# Side-chain substitutions in a minibinder against a DUF596 protein

The target is a DUF596 domain-containing protein from Pseudomonadota.

Target sequence: MDDSAQIDKIVEDSFGLWITGLFSAIGGNSPGMAFHSHRDAFFRVVEHLLQTGRIKFIAPGADCYVSPEHPNPRFTINDHQAQWHASPDEIISYLRDRWPEAACHEHDLLLLDYFYSIPAVIWVGDDGTLVAS

Starting binder sequence: SRRKRALARYRAMYLKFFRENRGRFKEVIETGNPEELQDLIDAFEDAYNEIRDKIKNDPDADIESSPFQGLLKALDDIIQTLKELREALRQ

Nothing here was measured at the bench: every structure and every effect on binding is a computed prediction.

## Helix 1 and the target surface around Trp18

The first substitution is Y14L. In the starting binder, Tyr14 on helix 1 rests against Leu17 and Trp18 in a target loop. The prediction for Y14L suggests poorer binding, so the starting design remains the running best. Leucine keeps target Leu17 but loses Trp18, and several other contacts shift. The smaller side chain probably cannot span both residues as the ring does.

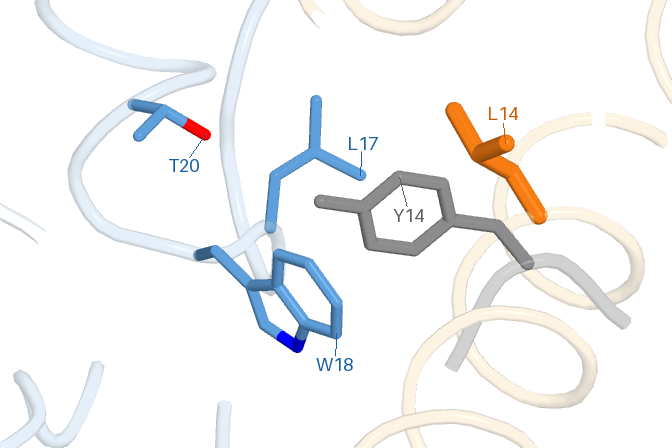
Y14L beside target Leu17, Trp18 and Thr20, with the old side chain in gray, the new one in orange and target residues in blue. Dashes in these pictures mark polar contacts in a single prediction; a bond that most other predictions lack is treated as absent in the text.

R22N replaces a binder arginine lying against target Tyr116. This variant is predicted to engage the target about as strongly as the running best. Asparagine still reaches the tyrosine, so that contact seems not to need a long, charged side chain. A tie like this is not carried forward.

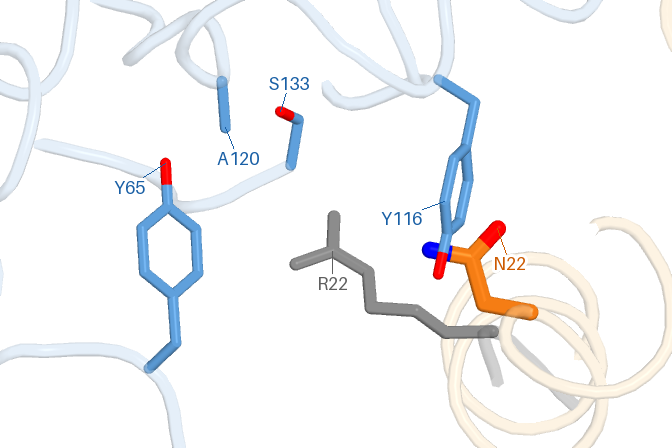
R22N with target Tyr65, Tyr116, Ala120 and Ser133.

Binder Leu15 touches Ser133, the target's last residue. As a result of L15R, predicted affinity rises sharply, and this variant becomes the running best. Arg15 hydrogen-bonds to the backbone of target Gly16 and leans on Val131. Arginine likely suits the spot because it offers both a hydrocarbon stem for packing and a tip that can donate to a backbone carbonyl.

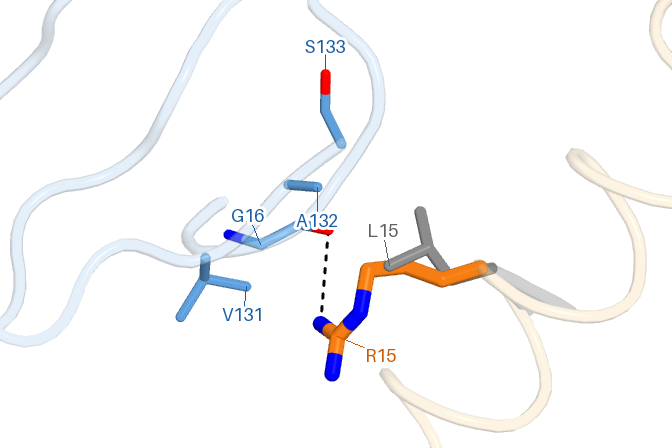
L15R with target Gly16, Val131, Ala132 and Ser133.

R11V removes a binder arginine that hydrogen-bonds to the backbone of target Glu12 and Phe15. The variant is expected to bind about as well as the running best. Valine settles against target Gly16 and Leu17, while binder Arg15 moves its hydrogen bond from target Gly16 to Ala132. The new packing may offset the lost polar contacts.

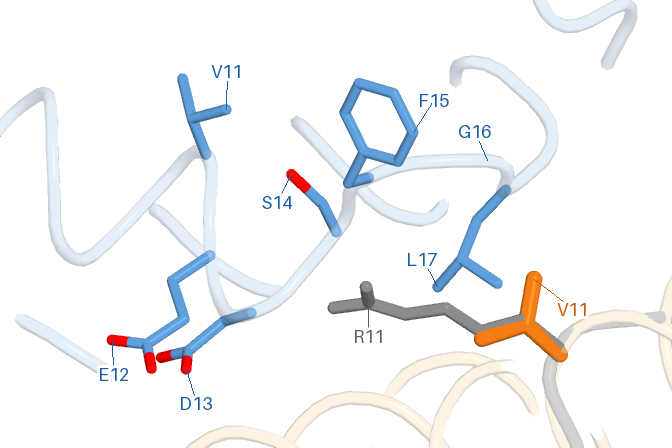
R11V with the target stretch from Val11 to Leu17.

Binder Met13 has no steady contact with the target. Grafting M13L onto the running best leaves its modelled grip essentially unchanged. Leucine also stays off the interface, and the loss of a contact between binder Arg22 and target Tyr65 appears to matter little.

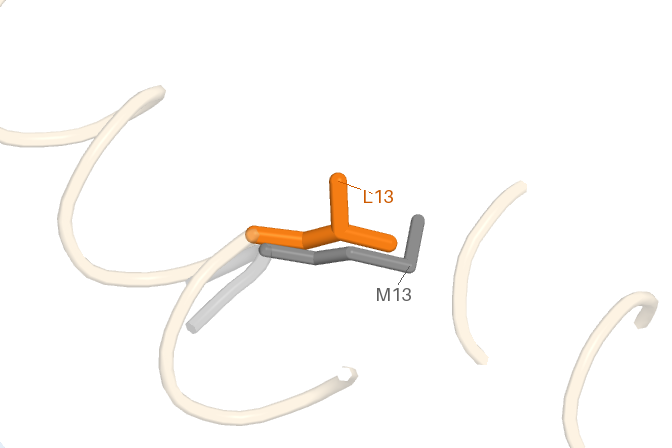
M13L, with no target residue close enough to be drawn.

## Polar edges near target Tyr116 and Asp13

Next is K26E, which reverses the charge of a binder lysine resting on target Tyr116. The result is predicted to bind about as tightly as the running best. Glutamate keeps that contact and adds a hydrogen bond to the tyrosine, with no evident benefit.

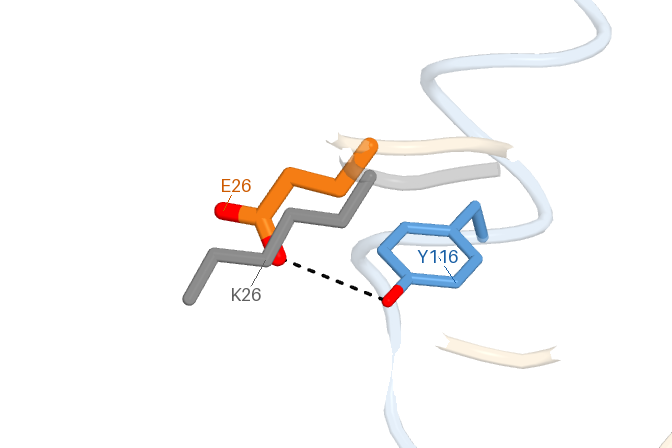
K26E with target Tyr116.

On binder helix 3, P67N replaces a proline that sits against target Glu12. Modelling suggests unchanged binding. Asn67 gives up that contact and forms a hydrogen bond, through backbone, with target Asp13, plausibly an even trade.

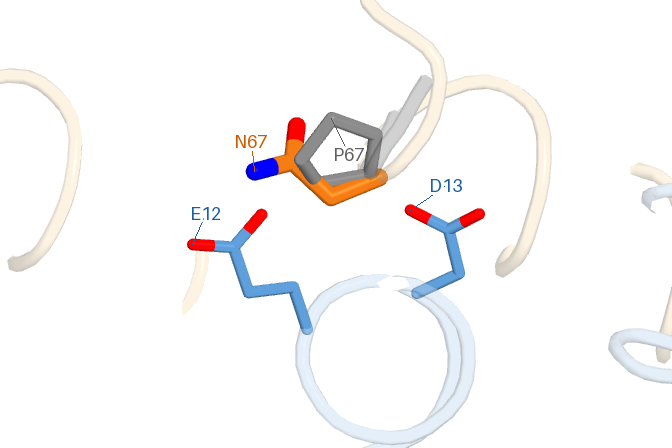
P67N with target Glu12 and Asp13.

K26R returns to the binder lysine beside target Tyr116, this time keeping its charge. In the prediction, the variant engages the target about as strongly as the running best. Arginine holds on to the tyrosine and adds a salt bridge to target Asp113 and a hydrogen bond to Ser117. With either charge tolerated here, competition from water may make such bonds worth little.

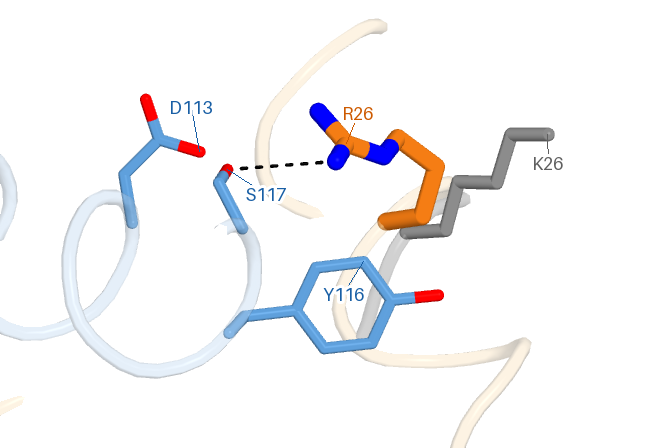
K26R with target Asp113, Tyr116 and Ser117.

## The middle of helix 3, and helix 2

Binder Thr81 nestles against target His107 and Leu112. With T81S, computed affinity is neither gained nor lost. Serine keeps both neighbors and hydrogen-bonds to the backbone of His107, which binder Glu84 now touches too. The threonine methyl group appears dispensable.

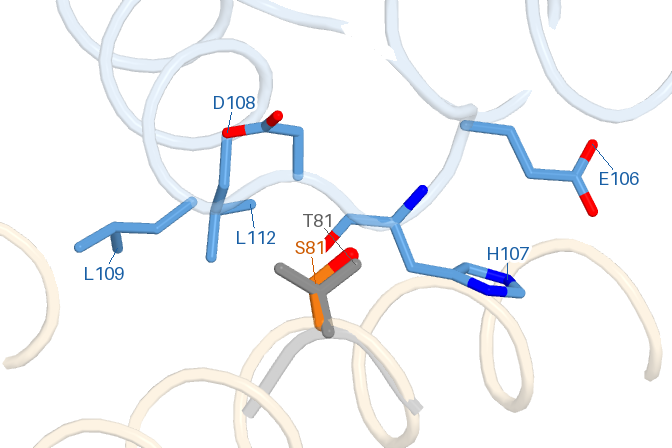
T81S with target Glu106, His107, Asp108, Leu109 and Leu112.

I78M changes a binder isoleucine that presses on target Trp18. By prediction, this variant should bind less tightly than the running best, and it is dropped. Methionine keeps Trp18 and also reaches target Thr20 and Leu112, so the contacts alone do not explain the loss. One possibility is that a flexible chain costs more to hold in place than a branched one.

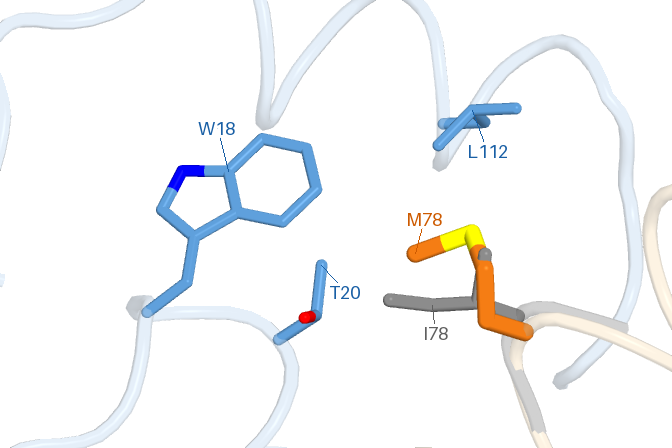
I78M with target Trp18, Thr20 and Leu112.

Asp53, on binder helix 2, makes no lasting contact with the target. Adding D53E to the running best leaves its predicted grip where it was. Glutamate carries the same charge and finds no target partner either, which probably accounts for the tie.

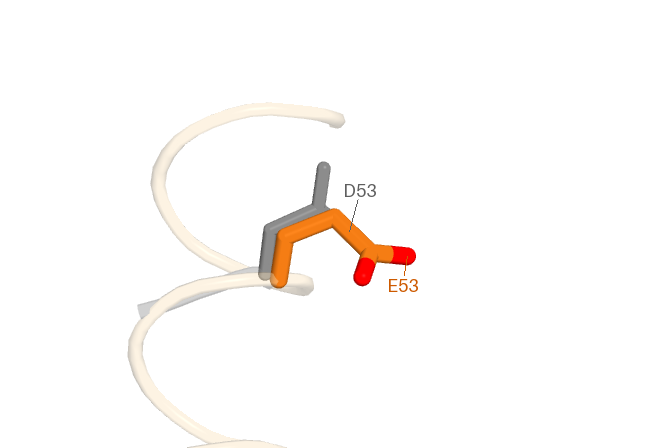
D53E, with no target residue near enough to show.

K73Y puts an aromatic ring where binder Lys73 lies along a target helix, against Ser24 and Gly28. The result is a far looser binder in the model, and the running best stands. Tyrosine only grazes Ser24 and loses Gly28. Binder Asp77 is no longer close to the like charge of target Glu106, but any relief is evidently too small. A rigid ring may be unable to follow this surface as lysine does.

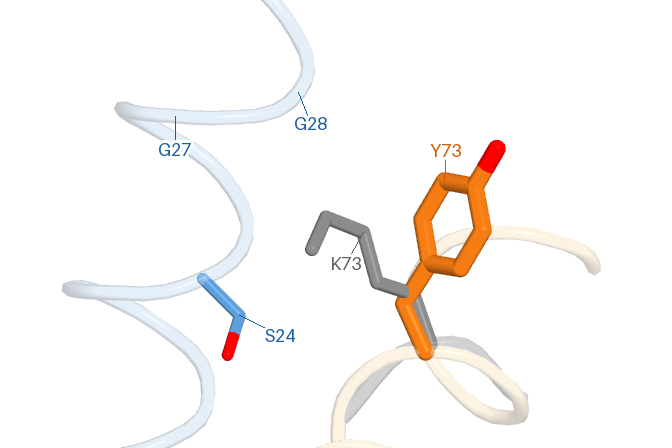
K73Y with target Ser24, Gly27 and Gly28.

## The target loops at Val66 and His107

Binder Arg19 only brushes target Val66, Ser67 and Pro68. The calculation for R19Y suggests unchanged binding. Tyrosine makes fuller contact with the same residues, so covering more of this loop seems to bring little by itself.

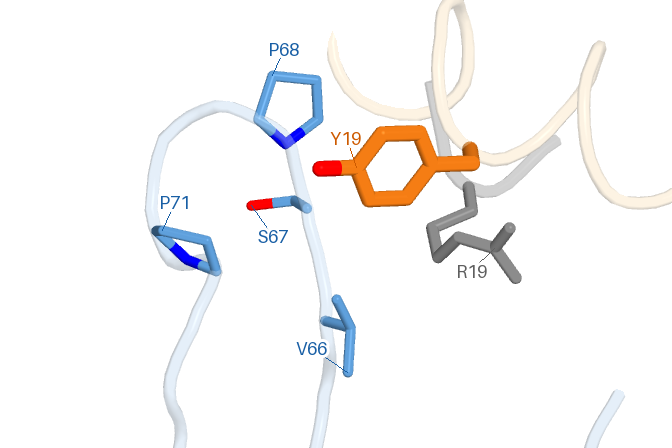
R19Y with target Val66, Ser67, Pro68 and Pro71.

Q80E places a negative charge where binder Gln80 meets target His107. The variant is computed to engage the target about as strongly as the running best. Glutamate has nearly the same shape and keeps the contact, which suggests that charge matters little here.

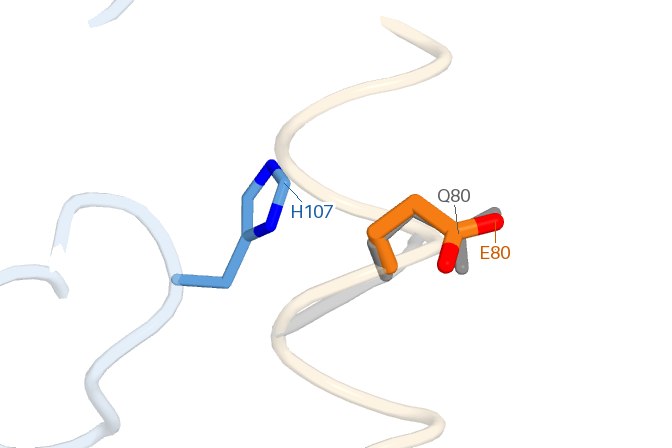
Q80E with target His107.

## Along the target from Lys9 to Trp18

Binder Ser66 hydrogen-bonds to target Lys9 and Asp13. S66R brings no real gain or loss in predicted affinity. Arginine lies against both residues, forms a salt bridge with Asp13 and hydrogen-bonds to target Asn29. These interactions may simply replace what serine supplies.

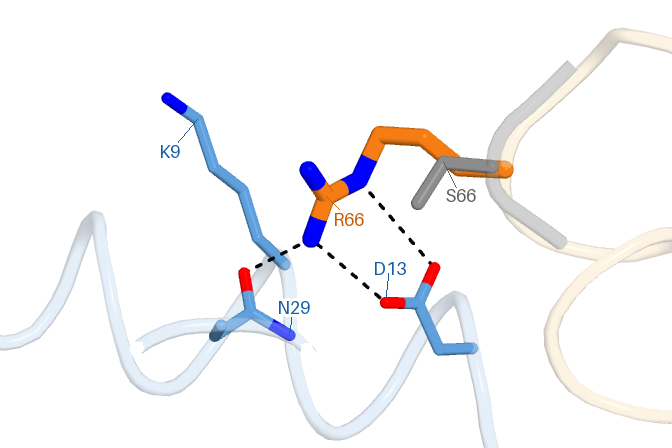
S66R with target Lys9, Asp13 and Asn29.

L71R swaps out a binder leucine in contact with target Leu17. The variant is expected to bind far less tightly than the running best and is set aside. Arginine still touches Leu17 and hydrogen-bonds to the backbone of target Glu12, Asp13 and Phe15. However, binder Arg11 loses its bond to Glu12, and binder Tyr14 loses both its packing and its hydrogen bond with target Trp18. The newcomer probably competes with Arg11 while bringing charge into a greasy spot.

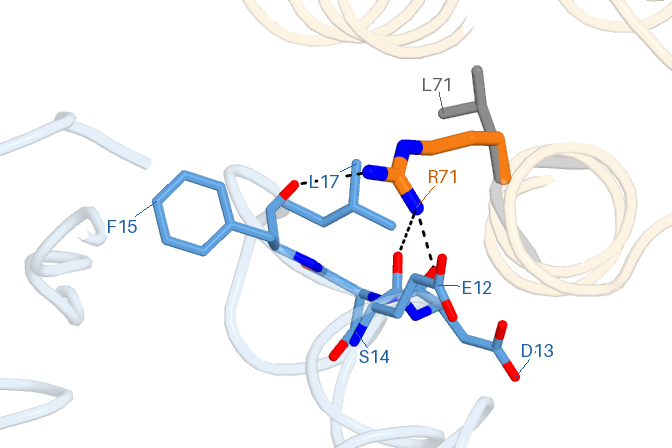
L71R with target Glu12, Asp13, Ser14, Phe15 and Leu17.

Binder Phe18 sits against target Trp18. Grafting F18M onto the running best improves its predicted grip, so the substitution is carried forward alongside L15R. Methionine keeps the tryptophan contact, and binder Thr81 gains a hydrogen bond to the backbone of target His107. Meanwhile binder Tyr14, Arg22 and Phe25 lose packing against target Trp18, Tyr65 and Tyr116, respectively. These mixed changes give no clear explanation, though a pliable side chain may let the helices seat more comfortably.

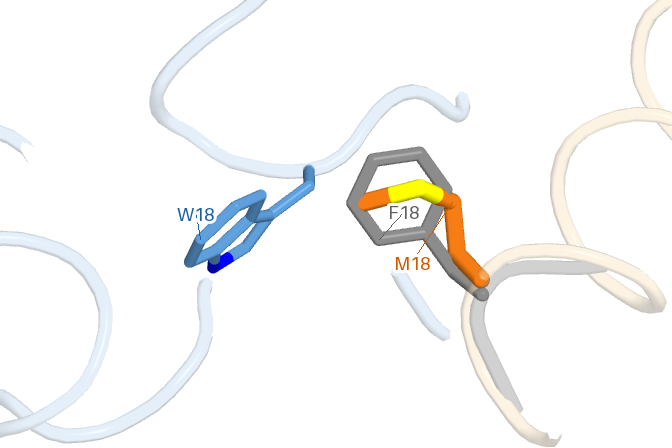
F18M with target Trp18.

## The target helix at Leu109

L85F enlarges a binder leucine that touches target Leu109. The resulting binder is predicted to be about as tight as the new running best. Phenylalanine keeps the same partner, which binder Thr81 now also reaches. There seems to be room for a ring, but no reward for it.

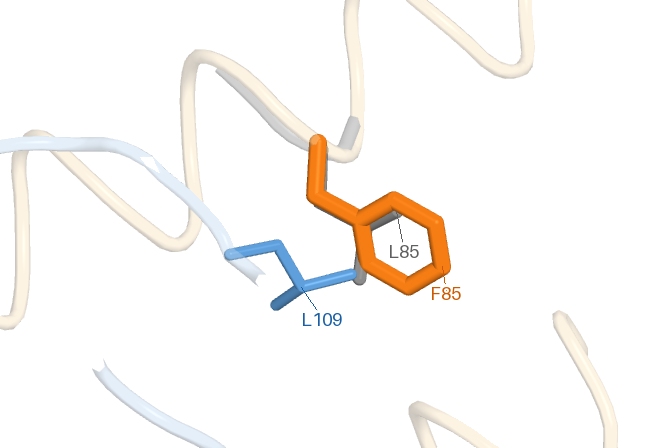
L85F with target Leu109.

Binder Ile29 rests on target Leu109 and Asp113. Modelling I29L suggests unchanged binding. Leucine keeps only Asp113, and binder Leu85 also lets go of Leu109. Among other shifts, binder Lys26 gains a salt bridge to target Asp113, and binder Phe25 trades target Trp18 for Asp113. The gains and losses plausibly cancel.

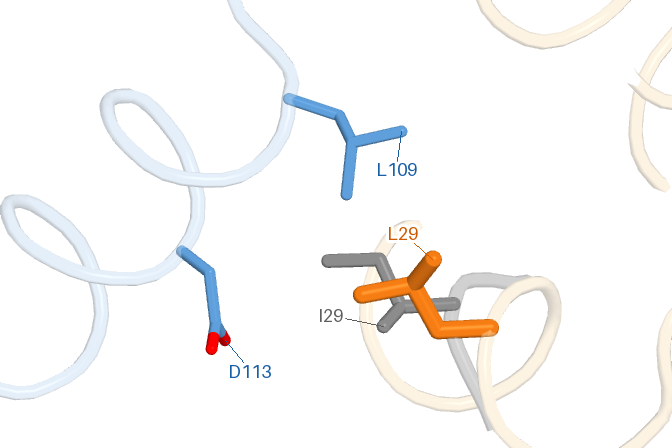
I29L with target Leu109 and Asp113.

## What this target wants from a binder

The best design overall carries L15R and F18M, and is predicted to bind far better than the start, with a confidently modelled interface.

Its sequence: SRRKRALARYRAMYRKFMRENRGRFKEVIETGNPEELQDLIDAFEDAYNEIRDKIKNDPDADIESSPFQGLLKALDDIIQTLKELREALRQ

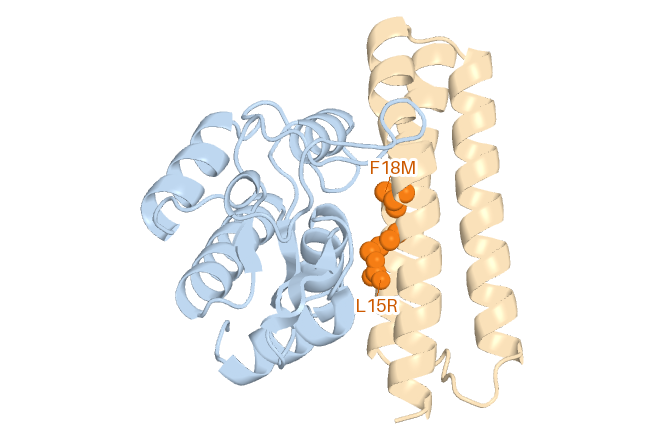
The whole final complex, with the target in pale blue, the binder in pale orange, and binder Arg15 and Met18 as orange spheres.

The predictions favor a binder whose helices 1 and 3 surround target Leu17 and Trp18 with well-fitted, largely nonpolar side chains. On the binder, that means tyrosine over leucine at 14, methionine over phenylalanine at 18 and isoleucine over methionine at 78. Leucine is much preferred to arginine at 71, although it has no steady target contact in the final model. The largest predicted gain comes from arginine at binder position 15, within reach of the target backbone.

Farther along helix 3, the models favor lysine over tyrosine at 73. Binder Asp77, Thr81 and Glu84 hydrogen-bond to the target loop bearing His105 and His107, though only Thr81 is varied here. Binder positions 11, 19, 22, 26, 29, 66, 67, 80, 81 and 85 tolerate the substitutions tried, even where these add a hydrogen bond or salt bridge, without any clear predicted gain.

Above all, the predictions argue against tyrosine at binder position 73 and arginine at 71, and against judging a side chain by how many contacts it adds without checking what its neighbors lose.